# Design review: a minibinder against bacterial glucokinase

Target, bacterial glucokinase: MSSPSQGIFLGTDSGATTSKTGGVWADGTIISTKLRQSSTNSQAGTAAVIKGWVDGVVGFLADNQLSWDQVKGVGLAIPGPYLGYGIMGRASNLPKSFEGWNFHADYSAAIAAAAGRAVPLVVGNDGNYGGVGEAQRVRGDSKATVLMLAPGSGLGVAYVDANGLPLEGDTLNGMEGGHMPAILQLLGGMKPLKCGCGRDWGCIEPYTTISGLPQLLQEFLPKHPTHPFHTSPAPIKEKAFSLRTLAQKGDPLAIDIFNFQAKALGLHMASLLVAVDAEYVVIGGGLIDPEATTPEFRERYLRIIRESALPYLWPKQAEKLKVLPATLGELSQAIGAALVALYTDKAKA

Starting binder: MKIKFNEDDLGIHFLALFQVEPENNIEFDEDDKEEINDMLDDLMDSTDKDKRKSLKKKVKKLYKKIIKNFSEDQLKFLQEMYEQYKN

Nothing here comes from an assay; all structures and effects on binding are computed predictions.

## 1. Q19H and K86S

In the starting binder, Q19 in helix 1 rests against target P233, and K86 in helix 4 grazes target K249. Adding Q19H and K86S is predicted to make binding much tighter.

H19 and S86 keep the same partners, while binder L15 loses its contact with target S242. The contacts do not explain so large a gain, and neither mutation can be credited alone. Both carry forward in the parent sequence.

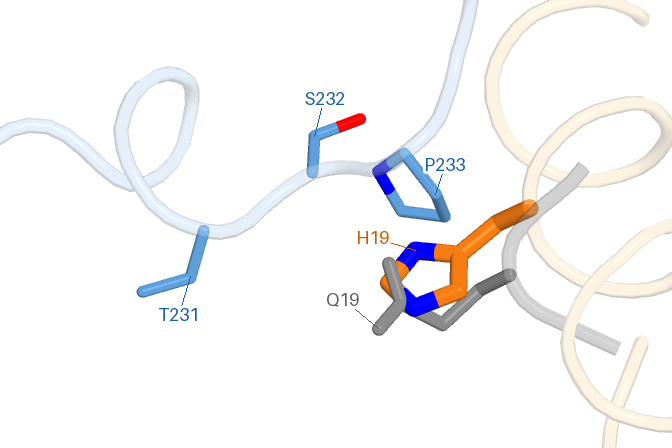
Q19H beside target T231, S232 and P233, with the old side chain gray, the new one orange and target residues blue. In every panel, a dashed line is a polar contact in that particular model; some don't hold up in repeat predictions, and the text doesn't count them.

## 2. F18H and S46T

Binder F18 in helix 1 lies against target A234, P235 and E238, while loop residue S46 brushes target G286 and D289. The predicted effect of F18H with S46T is favorable for binding.

H18 keeps the ring's contacts, reaches target P233 and forms a hydrogen bond to target E238. T46 stays as peripheral as the serine. A polar ring plausibly suits a site beside a carboxylate, though its contribution is not isolated. Both mutations are kept.

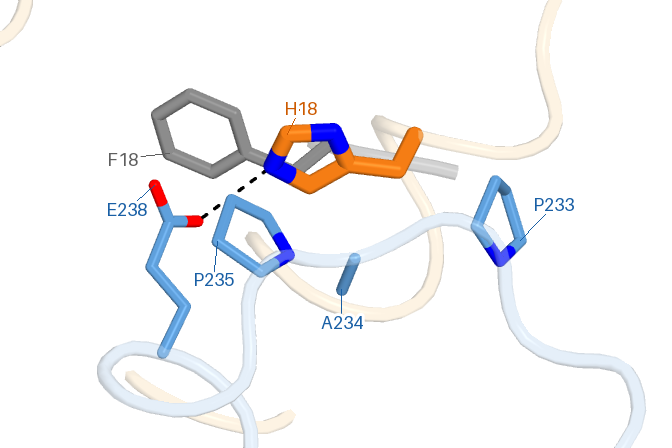
F18H with target P233, A234, P235 and E238.

## 3. D45H and Y85W

Binder D45 in helix 2 hydrogen-bonds to the backbone of target S153, and Y85 in helix 4 sits on target P228 and F229. D45H and Y85W, when placed in the parent sequence, shift predicted binding very unfavorably.

H45 touches target S153 and I210 without the hydrogen bond, W85 adds contact with target S232, and binder T47 leaves target G285. Losing aspartate's acceptor for the backbone is a likely cost, but the bulk of tryptophan may also matter. Neither mutation is kept.

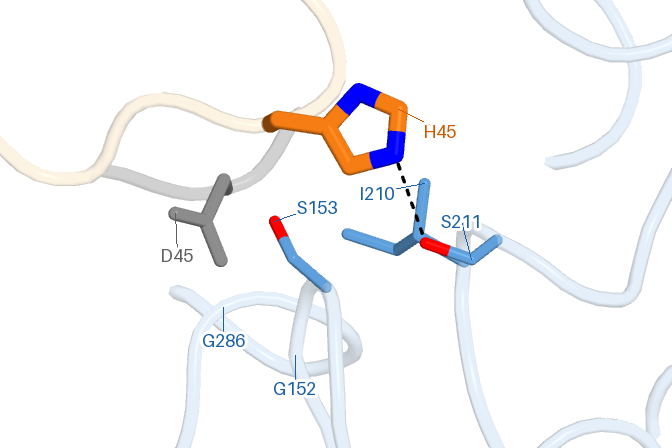
D45H among target G152, S153, I210, S211 and G286.

## 4. D41K

Binder D41 in helix 2 forms a salt bridge with target K237 and contacts target F241. Adding D41K to the binder is expected to tighten binding.

K41 gives up the salt bridge, stays against target F241 and hydrogen-bonds to target S211. The backbone of binder G11 gains a hydrogen bond to target S242, while binder L40 slips off target F241. Lysine's longer reach, or the accompanying adjustment of the interface, may outweigh the lost charge pair. D41K joins the parent sequence.

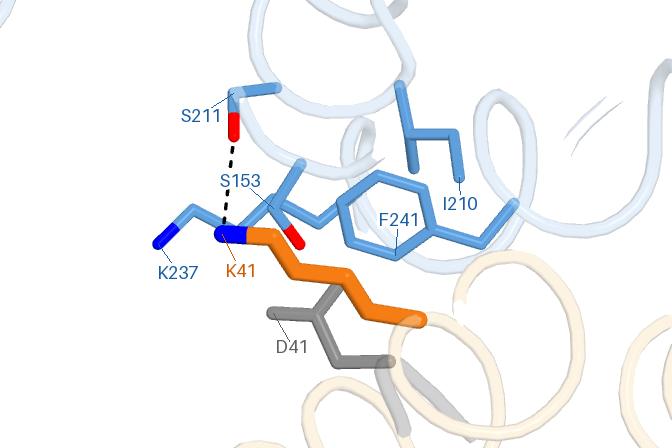
D41K with target S211, K237, F241 and their neighbors.

## 5. H19F and I67G

Binder H19 now lies against target S232 and P233, whereas I67 in helix 3 has no lasting contact with the target. For H19F with I67G, the computed effect on binding is strongly unfavorable.

F19 keeps both partners and adds target T231, but the bond from binder G11 to target S242 disappears. Glycine removes a hydrophobic side chain and tends to destabilize helices, so I67G could weaken the fold. A cost from F19 is also possible. The parent sequence stands.

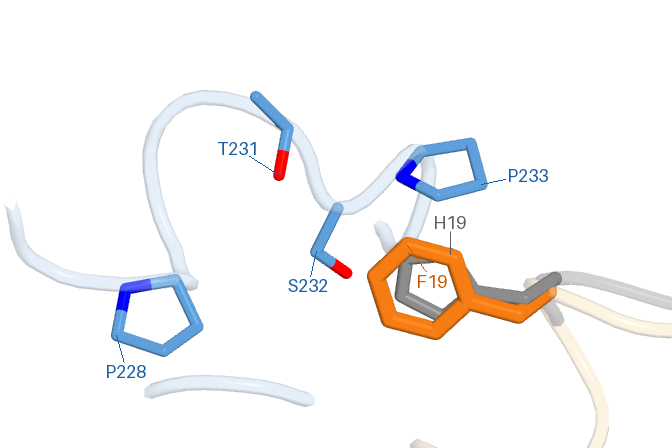
H19F near target P228, T231, S232 and P233.

## 6. F14W and N37S

Binder F14 in helix 1 only just reaches target E238, and N37 in helix 2 leans on target K237. Placed in the parent sequence, F14W and N37S shift modelled binding favorably.

Both new side chains hydrogen-bond to target E238, and W14 also lies against it. Binder L40 returns to target F241. Binder H18 loses its bond to target E238 and its contact with target P233, and binder G11 loses its backbone bond. The indole NH and serine hydroxyl probably suit the carboxylate as donors, although their shares cannot be separated. Both carry forward.

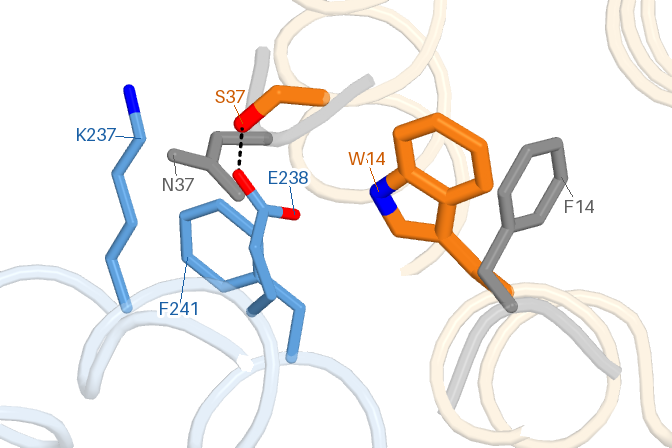
F14W and N37S with target K237, E238 and F241.

## 7. T47K

Binder T47, in the loop after helix 2, nestles against target G285, D289 and G329. Adding T47K is predicted to make binding weaker.

K47 hydrogen-bonds to target S332 and the backbone of target G329 but leaves target D289. Binder H18 and M44 gain contacts, while binder S37, L40 and R52 lose theirs with target E238, F241 and E291, respectively. The longer side chain may win its bonds at the expense of the wider fit. T47 stays.

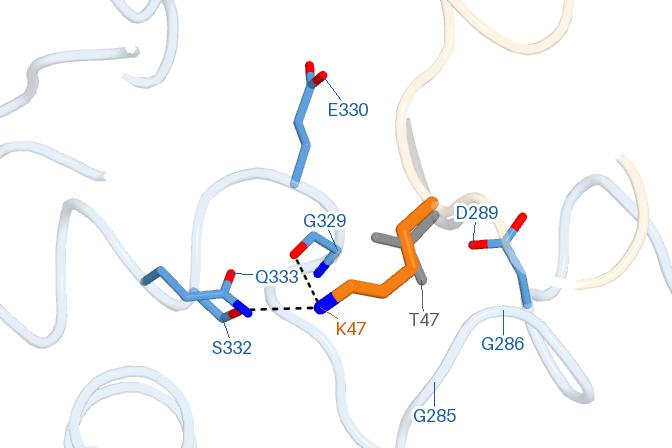
T47K among target G285, D289, G329, S332 and nearby residues.

## 8. D9N and Y85V

Binder loop residue D9 forms a salt bridge with target K249. Binder Y85 covers target P228 and F229 and now hydrogen-bonds to target S232. The expected effect of D9N with Y85V is highly unfavorable for binding.

Neither N9 nor V85 holds a steady contact with the target, and binder W14, P22 and S37 also lose interactions. Removing a charge pair and an aromatic surface together probably loosens this side of the interface. Both mutations are dropped.

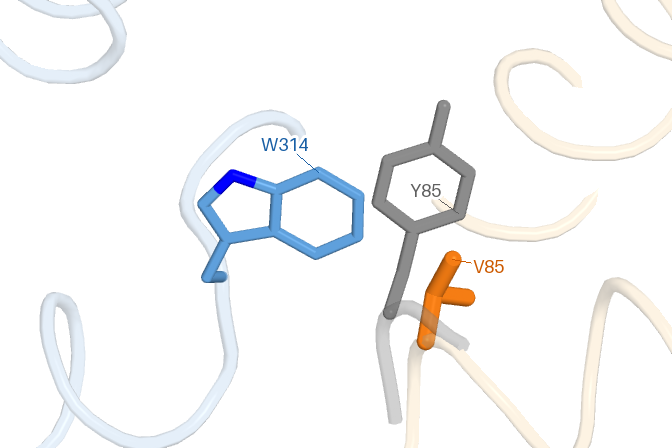
Y85V with target W314, shown with the old binder laid onto the new pose.

## 9. L40W

Binder L40 in helix 2 rests on target F241. L40W, when placed in the parent sequence, unfavorably shifts predicted binding.

W40 keeps that contact and extends to target E238. Binder W14 and H18 stop packing against this glutamate, although H18 regains its hydrogen bond to it and trades target P235 for P233. Another large ring likely crowds an already occupied site. L40 is retained.

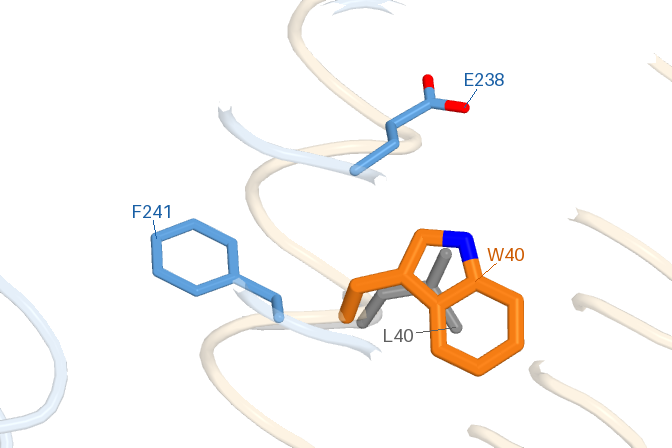
L40W beside target E238 and F241.

## 10. H18M

Binder H18 sits against target A234, P235 and E238. Adding H18M to the binder is expected to weaken binding.

M18 keeps target A234 and E238 but misses P235. Binder S37 and L40 lose their target contacts, despite gains at binder G11, H19 and M44. Both phenylalanine and histidine reach the proline from this position, suggesting that a flat ring fits it better than a flexible chain. H18 stays.

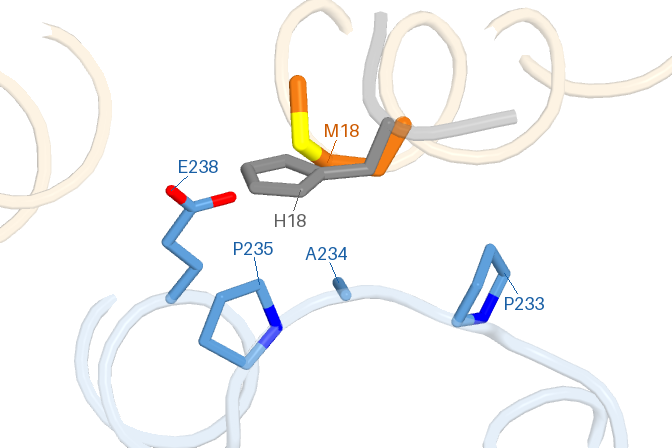
H18M with target P233, A234, P235 and E238.

## 11. D8H and I12F

Binder loop residue D8 skims target T245, and I12 in helix 1 fits against target T245, L246 and K249. For D8H with I12F, the modelled effect is unfavorable for binding.

Both positions keep their partners. Nearby, binder L15 trades target S242 for E238, binder H18 gains contacts, and binder P22 and S37 lose theirs. The larger phenylalanine may displace helix 1, but D8H cannot be excluded as a cause. Neither is carried forward.

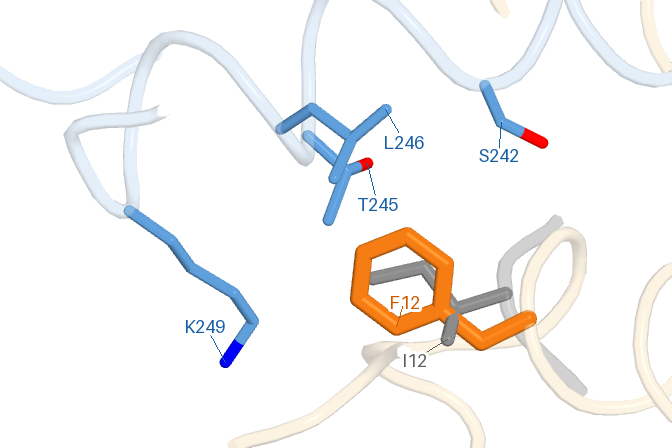
I12F against target S242, T245, L246 and K249.

## 12. H18M and S86G

Binder H18 contacts target A234, P235 and E238, while S86 in helix 4 lightly touches target K249. Placing H18M and S86G in the parent sequence shifts computed binding unfavorably.

M18 again misses target P235, binder S37 and L40 again lose their contacts, and G86 has no steady partner. The resemblance to design 10 suggests that H18M is enough to explain the loss, with no rescue from S86G. The parent sequence is unchanged.

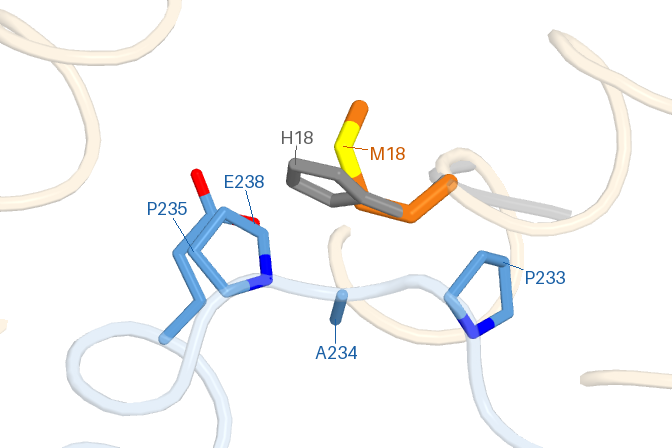
H18M beside target P233, A234, P235 and E238.

## 13. D9N and Y85W

Binder D9 pairs with target K249, and binder Y85 engages target P228, F229 and S232. Adding D9N and Y85W should make predicted binding weaker.

N9 only grazes target T245 and K249, W85 retains just target P228, and binder W14 loses its hold on target E238. Design 8 shares this parent sequence and D9N but fares worse, so an aromatic ring at binder position 85 appears to preserve something that valine cannot. Neither mutation is kept.

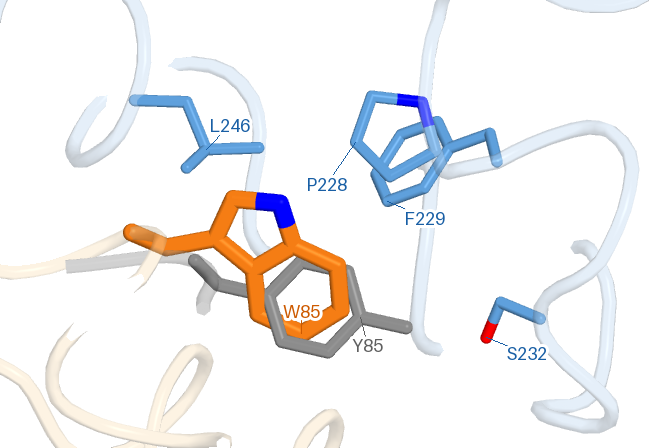
Y85W near target P228, F229, S232 and L246.

## 14. E34D and D48S

Binder E34 in helix 2 has no persistent target contact. Binder loop residue D48 forms a salt bridge with target K20 but also lies against the like charge of target E330. The predicted effect of E34D with D48S is about neutral for binding.

D34 remains out of contact, and S48 hydrogen-bonds to target E330. Binder K49 gains target E291, while binder L40 leaves target F241. The new bond and relief of repulsion may offset the lost salt bridge. The parent sequence is retained.

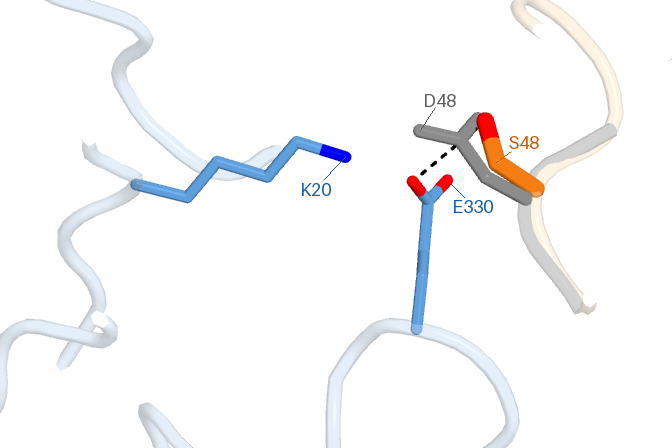
D48S with target K20 and E330.

## The best design

Design 6 ranks highest overall and is predicted to bind far better than the start, with a confidently modelled interface. It carries F14W, F18H, Q19H, N37S, D41K, S46T and K86S.

Final binder: MKIKFNEDDLGIHWLALHHVEPENNIEFDEDDKEEISDMLKDLMDTTDKDKRKSLKKKVKKLYKKIIKNFSEDQLKFLQEMYEQYSN

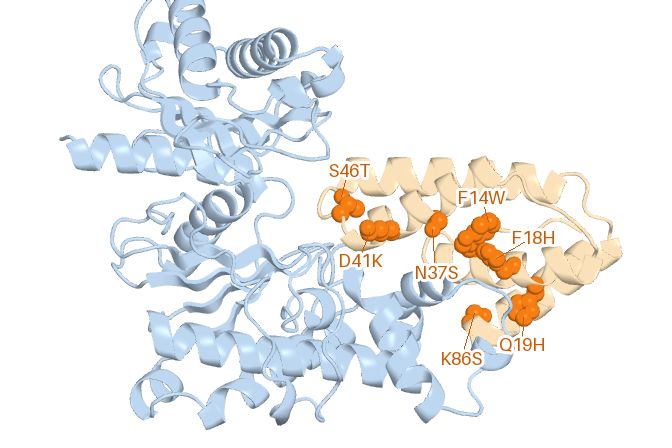
The whole final complex, with the target pale blue, the binder pale orange and side chains that differ from the start as orange spheres.

## What this target wants from a binder

The predictions favor hydrophobic side chains of moderate size against the target's helices. Binder I12 meets target T245, L246 and K249, binder L15 meets target F229, K239 and S242, and binder L40 and M44 share target F241. Around target E238 they favor hydrogen-bond donors, here binder W14 and S37. The best design also places histidines at binder positions 18 and 19 along the target's P233–P235 loop. At binder position 41, lysine is preferred to aspartate.

They also favor keeping binder D9 for target K249, D45 for target S153 and Y85 for target P228, F229 and S232, although this evidence comes only from paired mutations. Beside target D289, binder T47 supplies compact packing and binder R52 a salt bridge. Binder position 48 appears to accept either aspartate or serine.

The models argue against tryptophan at binder position 40, methionine at 18 and lysine at 47, and less certainly against phenylalanine at 12 or 19 and glycine at 67. Several lower-ranked designs gain local contacts while losing others, so the predictions favor side chains that fit their own site without disturbing the packing around target E238 and F241.